# Side-chain swaps in a minibinder against a Ruegeria HEPN domain protein

The target is an Apea-like HEPN domain-containing protein from Ruegeria.

Target sequence: MDELFPDRGTAIEGLLPKEFTYLLGLYLQTCAHIELLTSALVVFLGGLRLENENWFDAYCQVRKLTTKELNKELKKSSELAKEFGFSEDLYALSDWIERFVQNRHMAAHGAFFGTSQGFLRVDYVTNIGSRSNPKFRRQTSAVTRELVDEALKDADRIYLIVLGMIGLIRKDLPISVHHAILPIVKNPNEQA

Starting binder sequence: MKKLTIKTKETKEEMIEKVEKFFKEKGVKSKNDEFLFILAYPQVQGFHYLKETKGIKEDLELNL

Co-folded model of the target and the binder:
Amino acid sequence: MDELFPDRGTAIEGLLPKEFTYLLGLYLQTCAHIELLTSALVVFLGGLRLENENWFDAYCQVRKLTTKELNKELKKSSELAKEFGFSEDLYALSDWIERFVQNRHMAAHGAFFGTSQGFLRVDYVTNIGSRSNPKFRRQTSAVTRELVDEALKDADRIYLIVLGMIGLIRKDLPISVHHAILPIVKNPNEQA
Amino acid sequence: MKKLTIKTKETKEEMIEKVEKFFKEKGVKSKNDEFLFILAYPQVQGFHYLKETKGIKEDLELNL
């Protein structure tokens, strides 16, 4: 740190364990990088390469999509991934990401607090109706160490898979590494 | 475009230094160059993670 922080912390530091706050930050940043990479993946599968002067504009149009819209585009793009040999893997990944989105929404928008029993809870409200006819649902649940560890592991794995798919399209990886990067088609005992 | 080879025997720090040196020499002149530089970091770090956990022996070639 090139500057001393002031003597006072924030009120939220008193409500949450530092370790949890750190893990939440890792999770949210991993999710942000997944969105960056999946947006790029959609553009690459659409046939544009970085040499094309329109690449960045196409990427920006994809980045304007909501998470739900991006996931729909990713699932559609699985047909275009046949050329690169990971169509089924991408389809399965898009289903995995779809289930994963709930954890991200809770991590970004949920209020976490400690309990007298030594674990965290989250309070999260969603609209299960429409904008014009809202129906709100309050969700509270325990946040266990196992759930945090599992969410981080899932996010990390999704991140690495998308990175590998980009590498296959861009020919950054030797063909012999193909099976190690696409875990859906790999024997679990093989190395990546 | 130039290729940057990242050796499987290199440390994570050595890999990152190669990327940074490459872009220092090439320059970052366009929005696409900025994205290439940004993308190179996760590619190197992910590659390093995969070689440590999955035993990849081949080198990574980045088309930059």

Every structure and every change in binding described here is a prediction, not a measurement.

## Design 1: E61N

Swapping the binder's Glu61 for asparagine is predicted to be harmful relative to the starting sequence, which serves as the reference. The swap shortens a side chain on the second strand and removes its negative charge. Neither version is placed reliably on the target, so no contact can explain the difference. Glu61 stays.

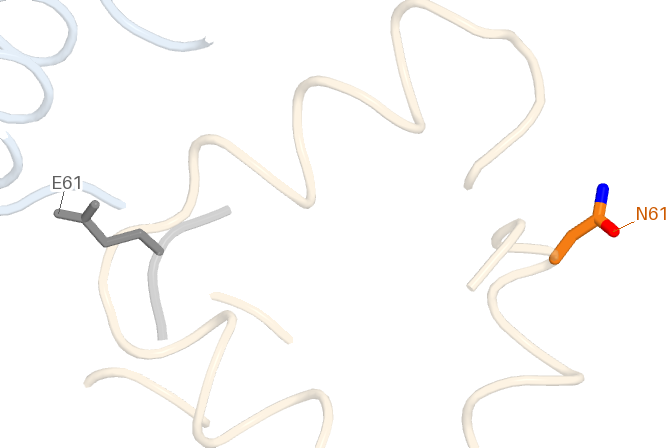
E61N, with the old binder laid onto the new pose, the old side chain gray and the new one orange; target residues, blue in close-ups, are too distant to be drawn here. Here and below, any dashes link polar atoms that lie close in one sampled model; a bond that most other predictions lack is treated as absent in the text.

## Design 2: L60F

L60F, also on the binder's second strand, is predicted to be harmless, leaving the design about level with the reference. Phenylalanine keeps the position hydrophobic while replacing a branched side chain with a larger, flat ring. The binding mode remains uncertain, and the swap is not carried forward.

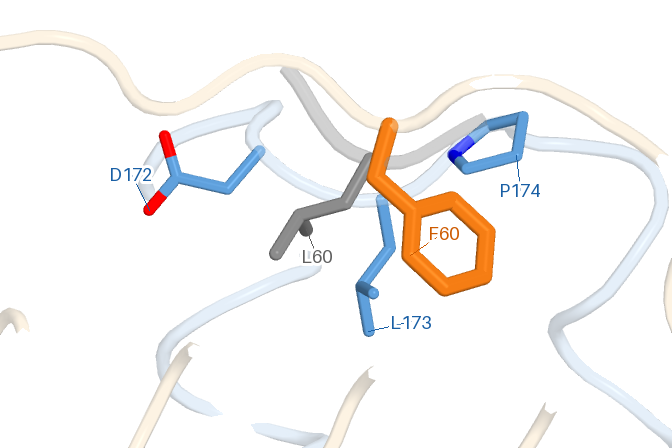
L60F, shown with target residues Asp172, Leu173 and Pro174.

## Design 3: L39Y and L62I

With L39Y in its second helix and L62I in its second strand, the binder comes out behind in the prediction. Tyrosine adds a ring and a hydroxyl, while isoleucine moves a branch closer to the backbone. There is no trustworthy interface to inspect, and either swap could be responsible. Both leucines remain.

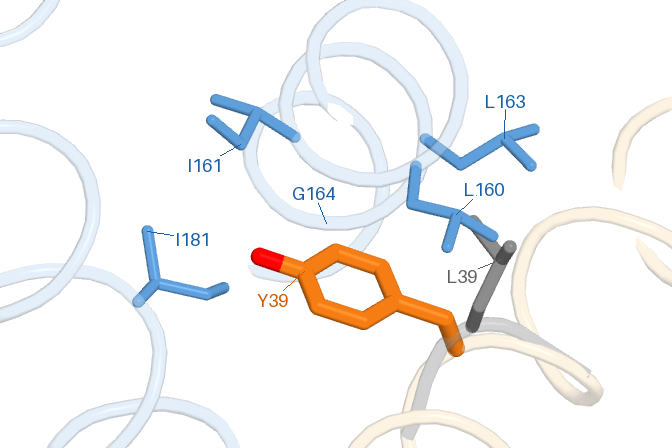
L39Y, with the old binder overlaid on the new pose, near target residues including Leu160, Leu163 and Ile181.

## Design 4: K54Y and N63Y

The pairing of K54Y, at the end of the binder's second helix, with N63Y, on its second strand, is computed to be unfavorable. Tyrosine often serves interfaces well because it can both bury surface and form hydrogen bonds, but it needs a matching site. Here the docking is unresolved with or without the rings, and the reference is unchanged.

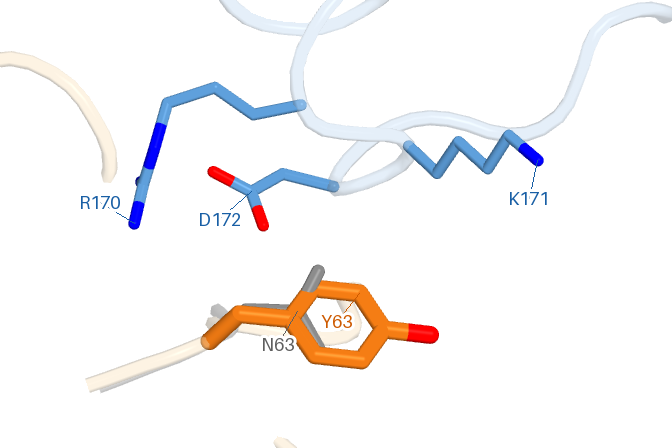
N63Y beside target residues Arg170, Lys171 and Asp172.

## Design 5: I56W

Placing tryptophan at the binder's loop residue Ile56 is predicted to be harmful. The indole ring offers more hydrophobic surface but also demands more room. Whether size is the problem cannot be read from two uncertain complexes. Ile56 is retained.

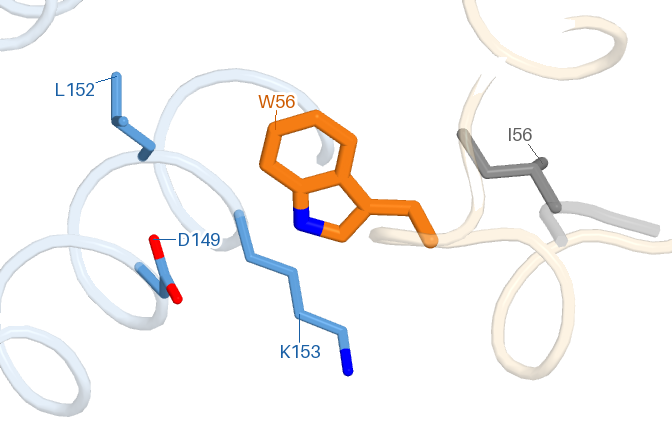
I56W, with the old binder superimposed on the new pose, alongside target residues Asp149, Leu152 and Lys153.

## Design 6: G55Y and E61K

Together, G55Y and E61K come out behind the reference in the prediction. The first replaces a flexible glycine in a binder loop with a bulky aromatic residue, and the second reverses a charge on the second strand. No dependable contacts are available to tell their effects apart, and both are dropped.

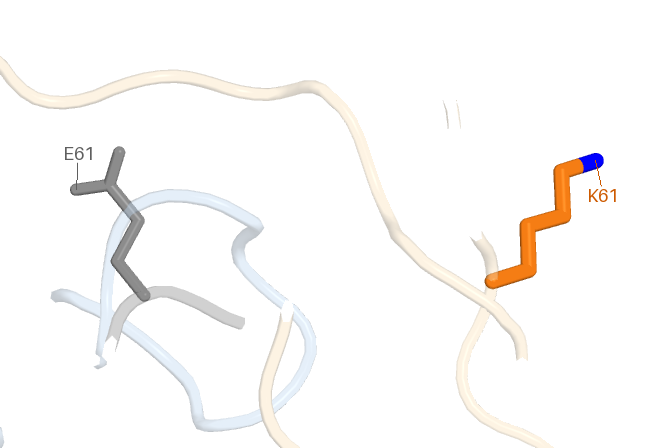
E61K, with the old binder laid onto the new pose and no target residue near enough to draw.

## Design 7: I38E

I38E is computed to be unfavorable. It puts a carboxylate in place of a hydrophobic side chain on the binder's second helix. That would be costly if the position has to be buried, but this is only a guess while the binder's placement is unsettled. The reference keeps Ile38.

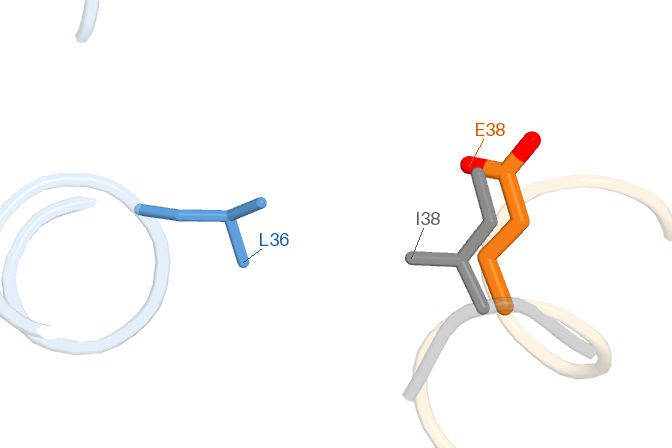
I38E next to the target's Leu36.

## Design 8: T53S and G55I

The design carrying T53S and G55I comes out behind in the prediction. Serine removes a methyl group near the end of the binder's second helix, and isoleucine restricts the backbone of the following loop. The complex is too uncertain, before and after, to reveal a cause. Neither swap is adopted.

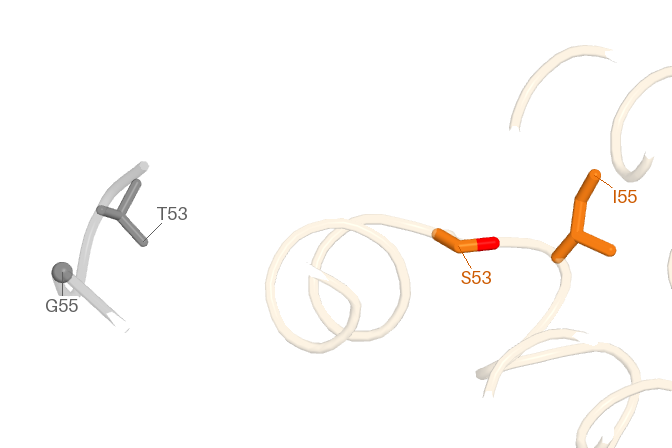
G55I and T53S, with the old binder overlaid on the new pose and no target residue within drawing range.

## Design 9: T53Q and L62N

Combining T53Q in the binder's second helix with L62N in its second strand is predicted to be harmful. Glutamine generally suits a helix, whereas asparagine gives up leucine's hydrophobic surface and tends to suit strands poorly. Without a reliable binding mode, those tendencies cannot settle which swap matters. The starting sequence remains the reference.

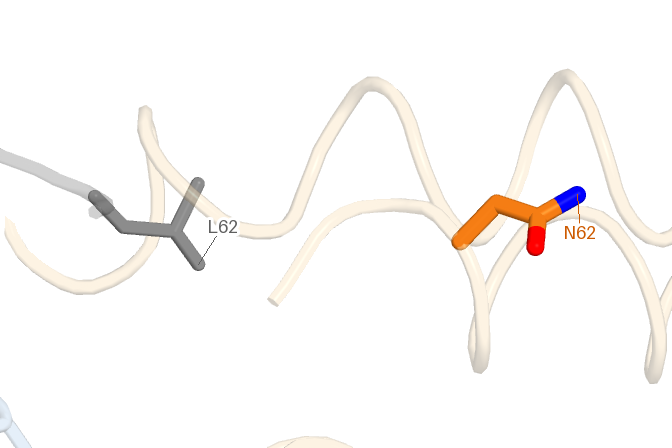
L62N, with the old binder superimposed on the new pose and no target residue close enough to appear.

## Design 10: P42S

P42S, in the middle of the binder's second helix, is predicted to be very helpful. The binder now takes up a well-defined position on the target, although Ser42 itself only grazes the target's Tyr159 and Leu163.

Such light contact seems too little for so large a gain, and the likelier explanation lies in the backbone. Proline lacks the amide hydrogen needed for helical hydrogen bonding, so removing it may let the helix present its other side chains in a better arrangement. This design becomes the reference.

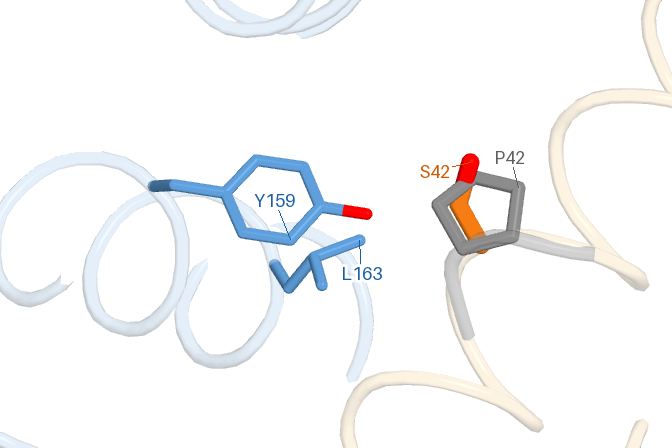
P42S with target residues Tyr159 and Leu163.

## Design 11: L39K

Against the new reference, L39K is computed to be strongly unfavorable. Leu39, on the binder's second helix, nestles against the target's Phe44, Ile166 and Arg170. With lysine there, the binder no longer docks convincingly.

Phenylalanine and isoleucine offer a nonpolar surface well suited to leucine. Lysine would bring a positive charge onto that surface and close to an arginine, a plausible reason for the loss. Leu39 stays.

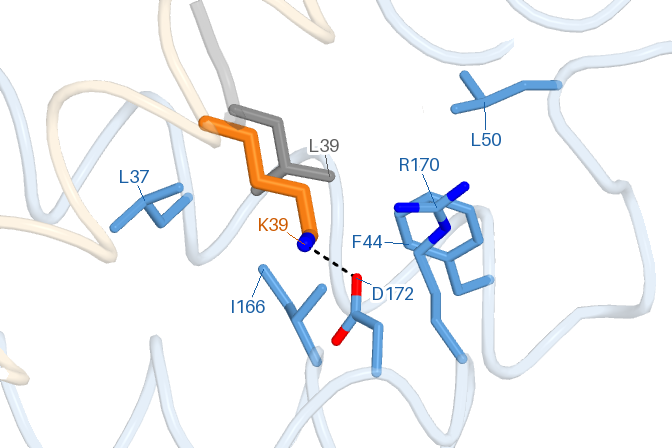
L39K among target residues including Phe44, Ile166 and Arg170.

## Design 12: L39W and L62K

A binder with both L39W and L62K comes out far behind in the prediction. In the reference, Leu39 lies against the target's Phe44, Ile166 and Arg170, and Leu62 on the strand rests on the target's Asp172. After the swaps, no reliable arrangement remains.

Tryptophan may be too large for the site, and any attraction between lysine and Asp172 fails to rescue the design. A preference for a moderate aliphatic side chain at binder position 39 fits all the variants tried there. However, both aromatic swaps come with a change at position 62, so neither can be blamed alone. The reference stands.

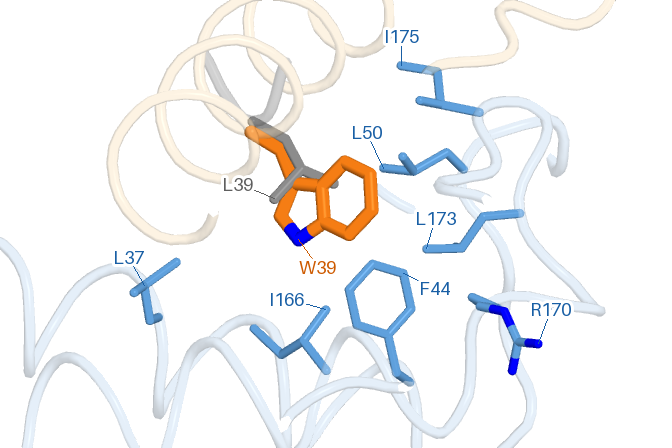
L39W with nearby target residues, among them Leu37, Phe44, Ile166 and Arg170.

## Design 13: E58L

Changing the binder's loop residue Glu58 to leucine is predicted to be harmful. Glutamate leans on the target's Pro174 and forms a hydrogen bond with its Ser176. Leucine gives up both and touches the target's Val177 instead, while elsewhere the binder's Asn63 gains a hydrogen bond to the target's Asp172.

The new contacts apparently do not repay the lost ones, which suggests that a polar side chain suits this spot better. Glu58 is kept.

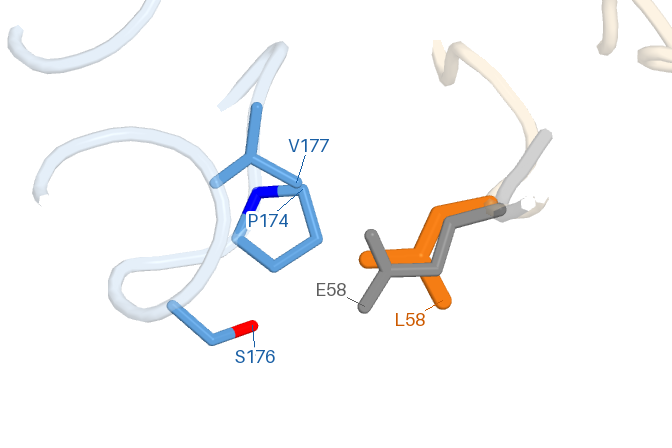
E58L alongside target residues Pro174, Ser176 and Val177.

## Design 14: S42F

S42F is computed to be highly unfavorable. Where the binder's serine only brushes the target's Tyr159 and Leu163, phenylalanine presses against its His33, Leu36, Leu37 and Leu163. The binder's Asn63 again picks up a hydrogen bond to the target's Asp172.

These added contacts do not explain the setback. One possibility is that the rigid ring crowds the space between the binder's helix and the target, since touching more residues need not mean fitting them better. The swap is discarded.

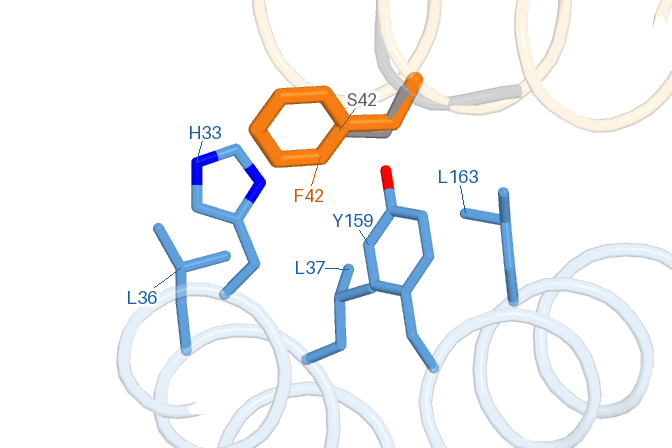
S42F with target residues His33, Leu36, Leu37, Tyr159 and Leu163.

## Design 15: K31D and S42E

K31D and S42E, both in the binder's second helix, together come out ahead in the prediction. Asp31 sits against the target's Phe56, just as lysine does in the reference. At position 42, serine's glancing contacts give way to a glutamate that hydrogen-bonds to the target's His33 and Tyr159 and packs against both of them and Leu37.

Glutamate is long enough to reach these polar groups and, unlike phenylalanine, can accept hydrogen bonds from them. That makes it an attractive explanation, but aspartate could also contribute, since a negative charge near the start of a helix is often stabilizing. Neither swap is tested alone, and both pass into the new reference.

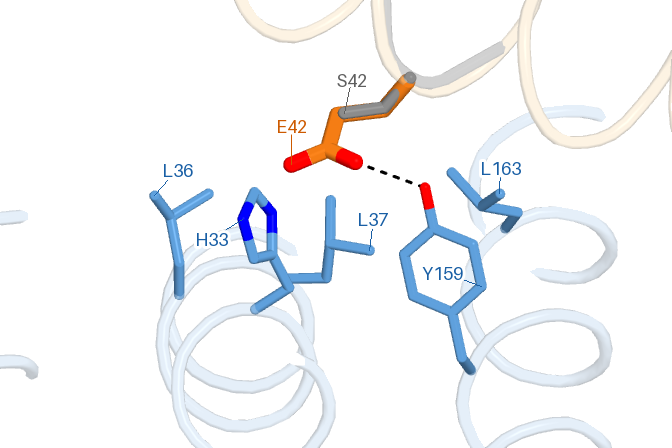
S42E amid target residues His33, Leu36, Leu37, Tyr159 and Leu163.

## Design 16: G46M

Replacing the binder's Gly46 with methionine is predicted to be very harmful. Glycine, one helical turn beyond Glu42, makes only faint contact with the target's Leu160 and Leu163. Methionine packs against both and reaches the target's Ile181, while Glu42 gains a contact with Leu163.

A hydrophobic side chain looks like a natural match for these neighbors, so the contacts alone do not account for the result. Glycine may allow a close approach of the helices that methionine disturbs. Gly46 remains.

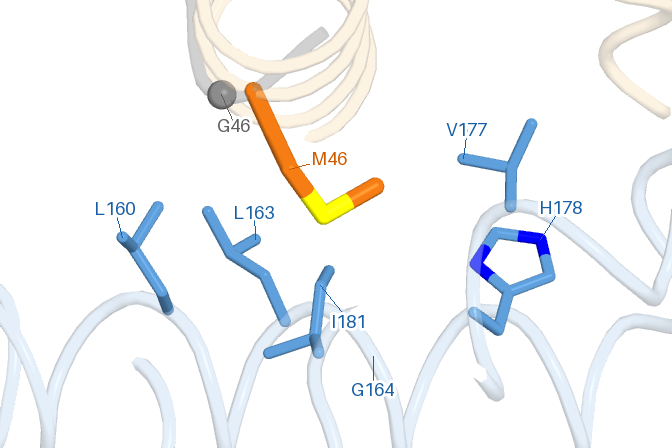
G46M facing target residues including Leu160, Leu163 and Ile181.

## The resulting binder: K31D and P42E

Design 15 is the best overall and comes out far ahead of the starting binder in the prediction, with a confidently modelled interface. It differs from the start by K31D and P42E, the latter reached by way of serine.

Final binder sequence: MKKLTIKTKETKEEMIEKVEKFFKEKGVKSDNDEFLFILAYEQVQGFHYLKETKGIKEDLELNL

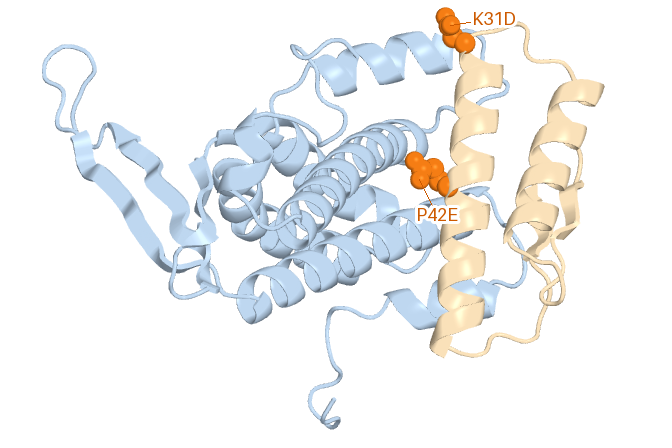
The whole final complex, with the target pale blue, the binder pale orange and the side chains changed by K31D and P42E as orange spheres.

## What this target wants from a binder

The predictions favor a helix with a hydrophobic face, uninterrupted by proline at position 42. On that face, the binder's Phe35 meets the target's Leu36, Ala40, Leu50, Trp55 and Tyr59, supported by the binder's own Leu36 and Ile38. Position 39 appears best served by leucine, set against the target's Phe44, Ile166 and Arg170. Farther along, the binder's Tyr49 and Leu50 cover the target's Leu160, and Ile56 in the binder loop meets the target's Val177. Several of these positions, including Phe35, are never varied, so their roles rest on the modelled structure alone.

Polar groups are favored where they have partners. The binder's Glu42 reaches the target's His33 and Tyr159, while binder residues Asn32 and Gln43 hydrogen-bond to the target's backbone. The binder's second strand adds another anchor along a target loop: Glu61 pairs backbone to backbone with Leu173 of that loop, and Asn63 bonds to the stretch from Arg170 to Asp172.

In the binder, the predictions argue against lysine at position 39, leucine in place of Glu58, phenylalanine at 42 and methionine at 46, and less directly against aromatic rings at 39. Overall, they favor preserving the existing hydrophobic fit, keeping position 46 small, and giving position 42 a flexible hydrogen-bond acceptor.